Side-chain changes in a nanobody designed against UPF0102 protein DEP13_01820

The target was UPF0102 protein DEP13_01820 from Gammaproteobacteria: MLKAQLGKLAEREATRYLESQGLRMFVSNFSCKFGEIDLIMTANAQTLVFVEVRSRCEQVYGSALDTVTAGKQAKLKRTAELFLLARPRYQHFNCRFDVVGIQTNSKHPERITWIRNAV

The starting nanobody, numbered sequentially rather than by an antibody scheme, was: EVQLVESGGGLVQPGGSLRLSCAASGFDLSRSASSWVRQAPGKGLEWVSYITLFDALTNYADSVKGRFTISRDNSKNTLYLQMNSLRAEDTASYYCARGGSRIEYLSVWGQGTLVTVSS

Modelled complex:
């Protein structure tokens, strides 16, 4: 299976998981010249959650939730600011970045890990 | 509960300077856009300036560009408006609020602080 196809499956699964936890999908796969954000969701009436989805084979690498690098964090922040500049209605929302890790070779519920405020 | 409290208003002569403060509690100023808005006596609300959440990008109404500077001190969770070269038409109640330039989308309004520019 192509790496892009695995990434899409992981994003769909992360979306379903986060929706089961009370988040609502807003925008997926937002891109601009500064970078991209996998999922943008709402957590309540006034919170936007920018989500990085990571997938790993369990046995090859450590946790899918390894620290997001400073460079990646900067790109995520710039991308989120551009997203908000175009959407005045959401500029008063509280914003956070979350990471969802999915171990793609496992069927256990613990294969999905959600870290809130990872950035 | 979330709150914004303005301070620093007062009487000042034309050409003078004043610094307004807006202390936030119950939320982190760095995770949302913040704005200053003013209301002159007998007039409607006028957006003055905003600062964005991460990179602290700023923008100003044409009427105040070059004279006013918005800033944020994240360690004190406080928003500022430095007002220089004040004019009589700057006389207004000044409010801070959470959000950007579209007044209809602002939230968490402060109580306001009065600035009077008079000889």
């Amino acid at each position: 299976m192509l790496k892009a196809q695995l990434g899409k499956l992981a994003e769909r699964e992360a979306t379903r998981y986060l929706e089961s936890q009370g988040l609502r999908m807003f925008v997926s796969n937002f891109s601009c010249k500064f970078g991209e954000i996998d999922l943008i969701m709402t957590a309540n009436a006034q919170t936007l959650v920018f989500v990085e989805v990571r997938s790993r084979c369990e046995q090859v690498y450590g946790s899918a939730l390894d620290t997001v690098t400073a460079g990646k964090q900067a790109k995520l922040k710039r991308t989120a600011e551009l997203f908000l500049l175009a959407r005045p209605r959401y500029q008063h929302f509280n914003c956070r970045f979350d990471v969802v890790g999915i171990q793609t070779n496992s069927k256990h519920p613990e294969r999905i890990t959600w870290i809130r405020n990872a950035v | 509960e979330v709150q914004l409290v303005e301070s620093g208003g007062g009487l000042v002569q034309p050409g003078g300077s004043l610094r307004l403060s807006c202390a936030a509690s119950g939320f982190d100023l760095s995770r949302s856009a913040s704005s200053w808005v003013r209301q002159a006596p007998g007039k409607g609300l006028e957006w003055v300036s905003y600062i964005t959440l991460f990179d602290a990008l700023t923008n100003y109404a044409d009427s105040v560009k070059g004279r006013f500077t918005i800033s944020r001190d994240n360690s004190k969770n406080t928003l500022y408006l430095q007002m220089n070269s004040l004019r009589a038409e700057d006389t207004a109640s000044y409010y801070c609020a959470r959000g950007g330039s579209r007044i209809e989308y602002l939230s968490v309004w402060g109580q306001g602080t009065l600035v009077t520019v008079s000889s």

Every structure and binding effect described here was predicted by computation, not measured.

The first design combined F54T in CDR2 with S107D in CDR3 and was predicted to diminish binding sharply. In the starting nanobody, its parent, F54 lay against target K77, E81 and F97, while S107 hydrogen-bonded to target H92. The variant could not be placed reliably on the target. Threonine offers far less nonpolar surface than phenylalanine, a plausible cost, although the new charge at 107 may also have mattered.

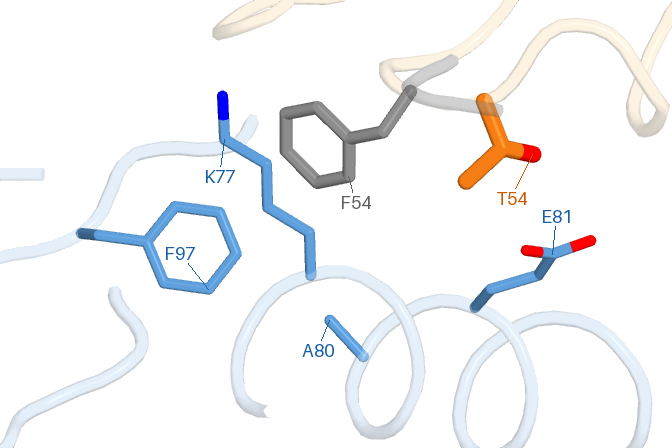
F54T near target K77, A80, E81 and F97, with the old side chain gray, the new one orange and target residues blue. In every panel, a dashed line is a polar contact in that particular model; the text counts only contacts that most of the models share.

L53V in CDR2, paired with S101Q in CDR3, was expected to help. Leucine had rested on target E81, L84 and C95, which the shorter valine only grazed, and position 101 stayed marginal to target Q91. The neighboring F54, however, gained contact with target F50, A80 and C95, suggesting that valine left the ring room to settle. This design became the parent.

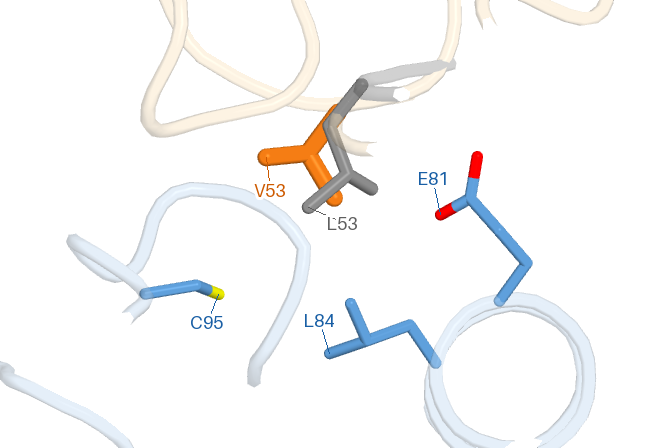
L53V beside target E81, L84 and C95.

For S32D in CDR1 with Y50V in CDR2, the predicted effect was strongly negative. The parent's S32 had skimmed target Q91, H92 and F93, and its Y50 had skimmed target L85. No dependable binding geometry emerged. Such light contacts explain little, though a charge in a confined spot or the loss of a ring supporting the nanobody's loops could have been responsible.

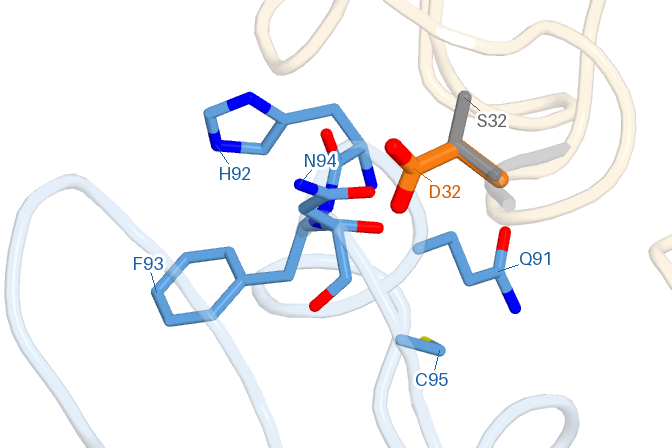
S32D laid onto the parent's pose, with target Q91, H92, F93, N94 and C95.

The design carrying V53I, Q101S and R102N was expected to be a weaker binder. Isoleucine pressed more closely on target E81 and L84, but F54 lost target F50 and A80 and its backbone hydrogen bond to E81, perhaps through crowding. In CDR3, N102 only brushed target P88, where arginine had made firm contact. A new hydrogen bond from binder R31 to the backbone of target V119 evidently did not compensate.

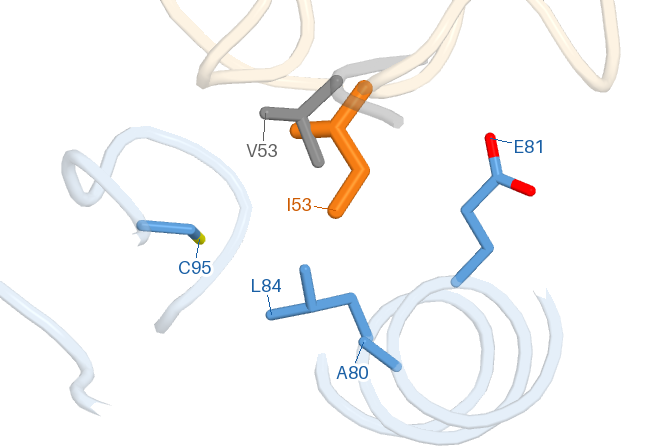
V53I among target A80, E81, L84 and C95.

R31W, alone in CDR1, was predicted to diminish binding severely. R31 had formed a backbone-to-backbone hydrogen bond with C95 on a target strand, and another hydrogen bond to target N117. With tryptophan, the position of the nanobody became uncertain. The rigid, bulky ring probably could not fit where the flexible arginine had lain.

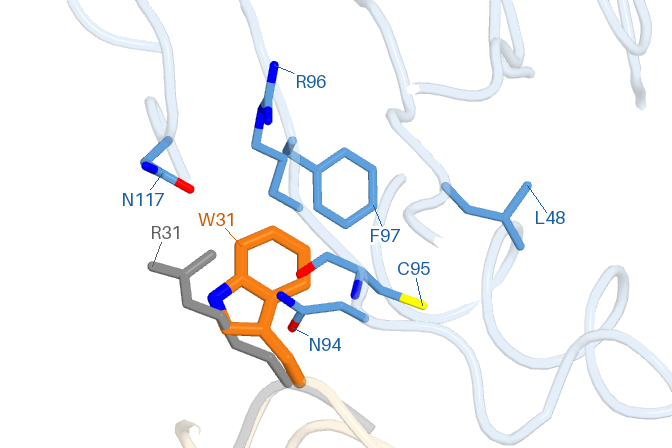
R31W superimposed on the parent's pose, near target N94, C95, R96 and N117.

G99A in CDR3 was expected to hurt considerably. Glycine had lightly met target Q91 and H92, and alanine brushed only H92. Around that histidine, binder R98 lost its packing and S107 its hydrogen bond, although the backbones of binder V53 and Y105 gained bonds to target E81 and H92, respectively. The loop may have depended on glycine's conformational freedom.

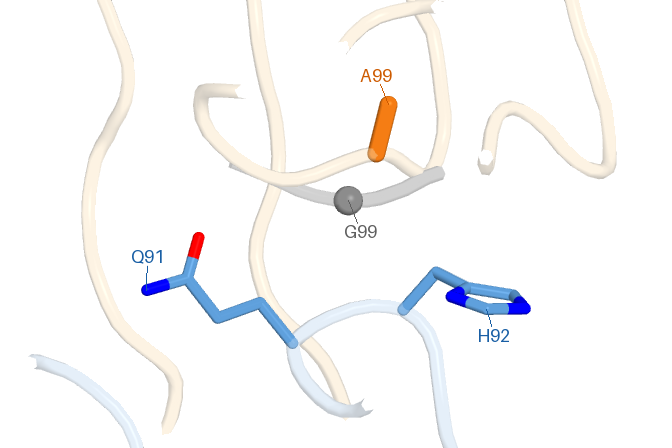
G99A next to target Q91 and H92.

A33P, T52V and R98S, one in each CDR, together had a large negative predicted effect. In the parent, A33 was bonded backbone to backbone with target Q91, T52 hydrogen-bonded to target E81, and R98 to the backbone of target H92. The variant gave no trustworthy complex. Proline lacks an amide hydrogen, valine a hydroxyl and serine the reach of arginine, so each change could have broken a bond.

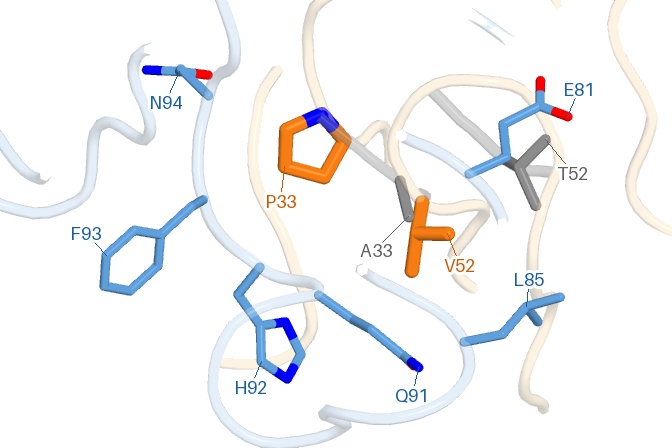
A33P and T52V, with target E81, L85, Q91 and H92.

With V53K and Y105F, the nanobody was expected to be a much weaker binder, and its placement was unresolved. Lysine brought a long, charged chain to a site bordered by target L84 and C95, which nearby target E81 may not have offset. In CDR3, phenylalanine lacked the hydroxyl of Y105, a residue that had lain against target P88 and R89 and hydrogen-bonded to R89.

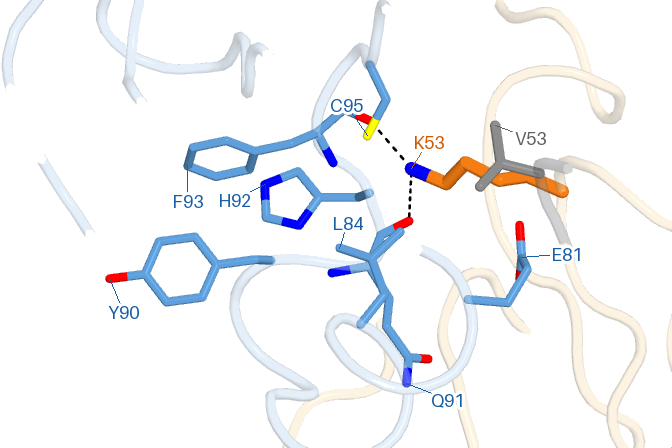
V53K near target E81, L84, Q91 and C95.

The combination of V53S, Q101S and R102N was predicted to diminish binding greatly, leaving no credible arrangement of the two chains. It differed from the earlier V53I design only at position 53, so serine fared worse there than isoleucine. Although valine had made only light contact with target E81, L84 and C95, the site appeared to need a nonpolar side chain.

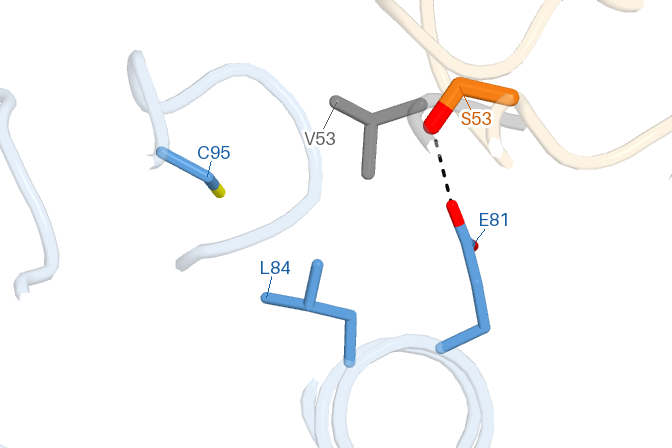
V53S facing target E81, L84 and C95.

R31M and A33Q, both in CDR1, were expected to hurt. Methionine preserved the backbone bond to target C95 but lost the bond to N117, and glutamine lay against target Q91 without alanine's backbone bond. As with G99A, binder S107 lost its bond to target H92 while V53 and Y105 gained backbone bonds. The hydrogen bonds given up may have been worth more than those acquired.

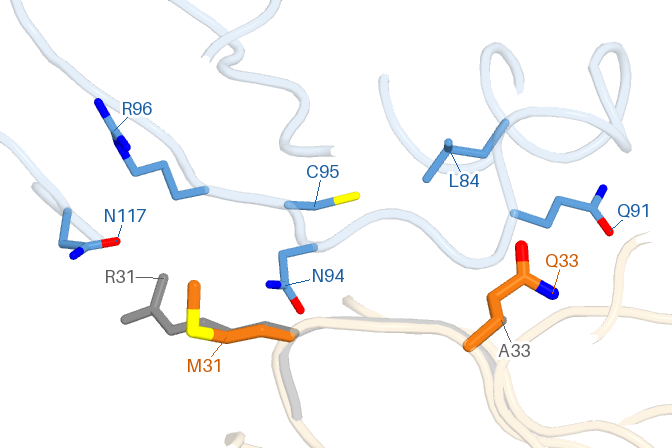
R31M and A33Q, with target L84, Q91, C95 and N117.

The predicted effect of R31T, F54H and Y105F was markedly negative, with no well-defined complex. The parent's F54 sat in a largely nonpolar pocket formed by target F50, K77, A80, E81, C95 and F97, which the smaller, more polar histidine would probably fill poorly. The hydrogen bonds of R31 to target N117 and of Y105 to target R89 were also at stake, so no single change could be blamed.

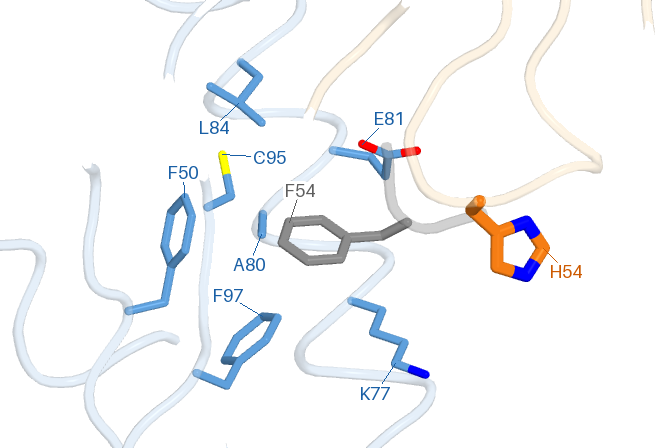
F54H placed on the parent's pose, among target F50, K77, A80, E81, C95 and F97.

A design with F54Y, D55R and R98S was expected to bind far more weakly, and it could not be positioned with confidence. Tyrosine would carry a hydroxyl into the nonpolar pocket. Arginine at 55 removed a like charge beside target E81 but would approach the positive K77 and R78. Serine at 98 was probably too short to preserve the bond to target H92.

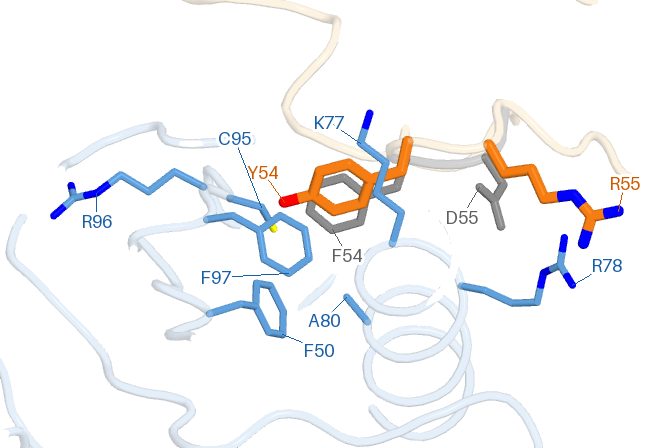
F54Y and D55R overlaid on the parent's pose, with target F50, K77, R78 and F97.

The single change A33L was predicted to boost binding. Leucine kept alanine's backbone bond to target Q91 and added side-chain contact with Q91 and L84. The backbone of binder V53 also gained a bond to target E81, while D55 lost its packing there. Covering more nonpolar surface without sacrificing the backbone bond was the likely benefit, and this design became the parent.

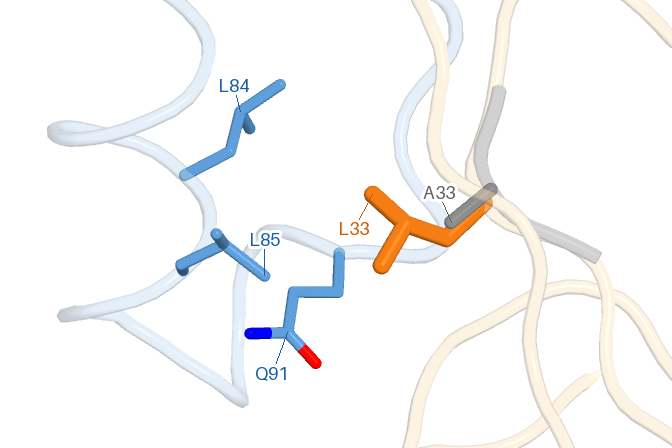
A33L beside target L84, L85 and Q91.

L29I, D55L and R102E together had a positive predicted effect. Position 29 made no lasting target contact before or after, and E102 rested on target P88 as arginine had. The clearest difference was at 55, where leucine removed the negative charge near target E81, kept the backbone bond to it, and lay along target K77, R78 and E81. The hydrocarbon stems of these charged residues can accommodate a nonpolar partner, a likely but not isolated source of the gain. All three changes were carried forward.

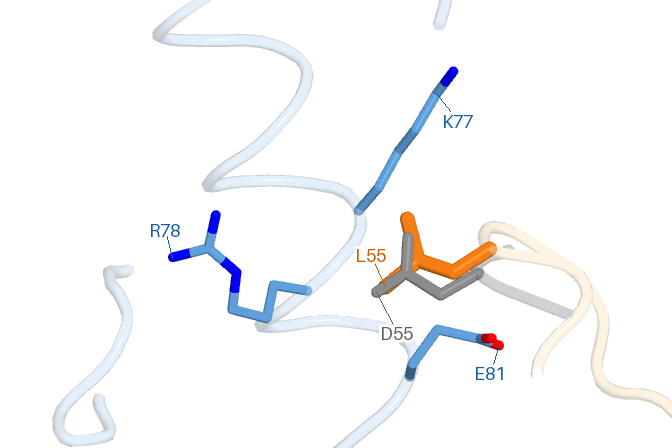
D55L alongside target K77, R78 and E81.

L33A, L55S and Q101S were expected to hurt substantially. Positions 33 and 55 kept their backbone bonds but lost contact with target L84 and with K77 and R78, respectively. Binder V53 also lost its hold on target L84 and its bond to E81, while position 101 remained peripheral. Backbone bonds apparently could not make up for the missing nonpolar contact.

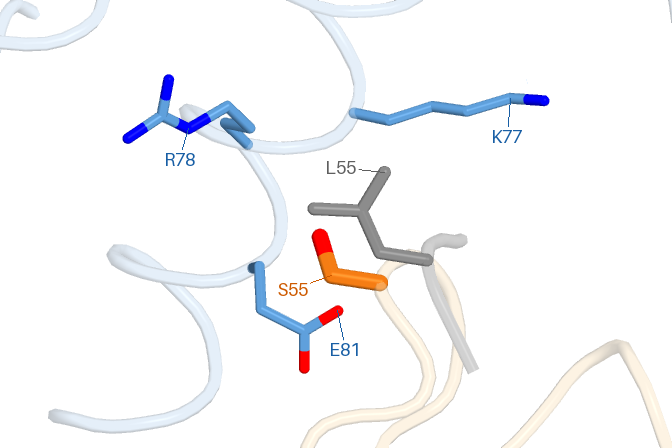
L55S with target K77, R78 and E81.

G99L was predicted to diminish binding. Despite its size, leucine only grazed target Q91 and H92, as glycine had. The losses lay elsewhere: binder S32 came away from target H92, L33 lost its backbone bond to Q91, and F54 no longer met L84. A side chain at 99 seemed to disturb the neighboring loops while contributing little itself.

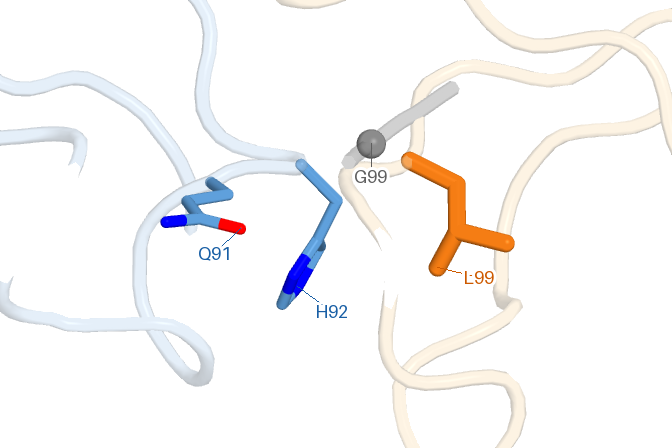
G99L near target Q91 and H92.

The design with L33A, L55D and E102N was expected to be a considerably weaker binder. Alanine kept only faint contact with target Q91, aspartate gave up target K77 and R78 and restored a negative charge near E81, and asparagine scarcely reached target P88. Binder S32 left target H92, and positions 33, 53 and 54 all lost L84, consistent with a general loosening of the interface.

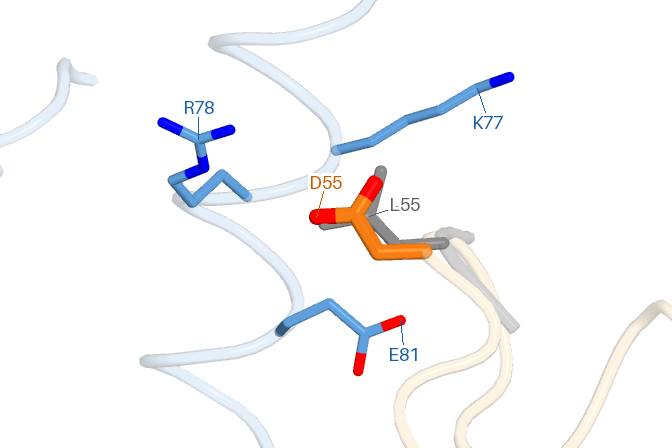
L55D against target K77, R78 and E81.

For G99M, the predicted effect was negative. Methionine merely brushed target H92, while binder S32 lost contact with that residue, S107 lost its hydrogen bond to it, and L33 lost its backbone bond to target Q91. Since small, branched and flexible replacements had all fared worse, the absence of a side chain probably mattered more than any particular size.

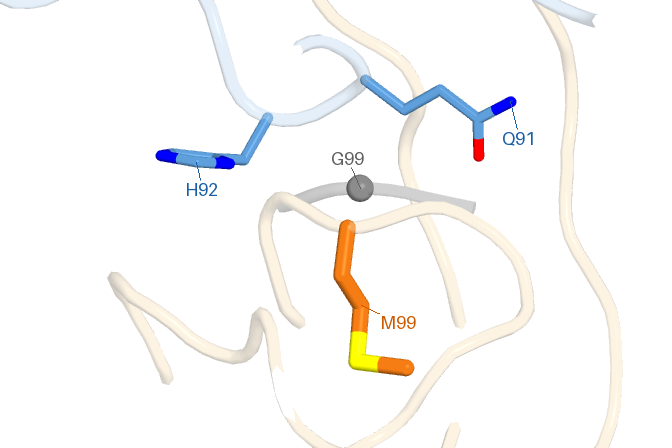
G99M beside target Q91 and H92.

The best design overall carried L29I, A33L, L53V, D55L, S101Q and R102E. It had a confidently modelled interface and was expected to be a much stronger binder than the starting nanobody.

Its sequence was: EVQLVESGGGLVQPGGSLRLSCAASGFDISRSLSSWVRQAPGKGLEWVSYITVFLALTNYADSVKGRFTISRDNSKNTLYLQMNSLRAEDTASYYCARGGQEIEYLSVWGQGTLVTVSS

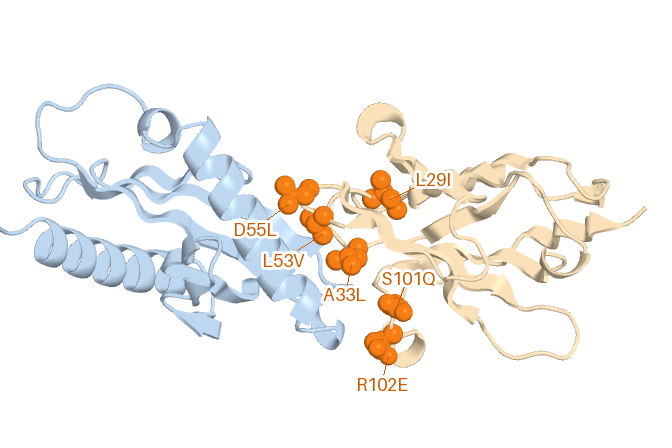
The final complex, with the target pale blue, the binder pale orange and the side chains that differ from the start as orange spheres.

Taken together, the predictions favored a nonpolar center held among hydrogen bonds. Binder F54 filled the pocket lined by target F50, A80, L84, C95 and F97, with a compact valine beside it at 53. Leucine at 33 covered target L84 and Q91, and leucine at 55 lay along target K77, R78 and E81. Around them, the favored design bonded binder R31 to target C95 and N117, T52 and the CDR2 backbone to E81, R98 to H92 and N94, S107 to H92, and Y105 to R89, with Y105 and E102 resting on P88.

The predictions disfavored tryptophan at 31, serine at 53 and each tested replacement of G99. Polar or charged residues at 53, 54 and 55, proline or glutamine at 33, and the loss of T52, R98, Y105 or S107 also appeared unfavorable, though most of that evidence came from combined changes.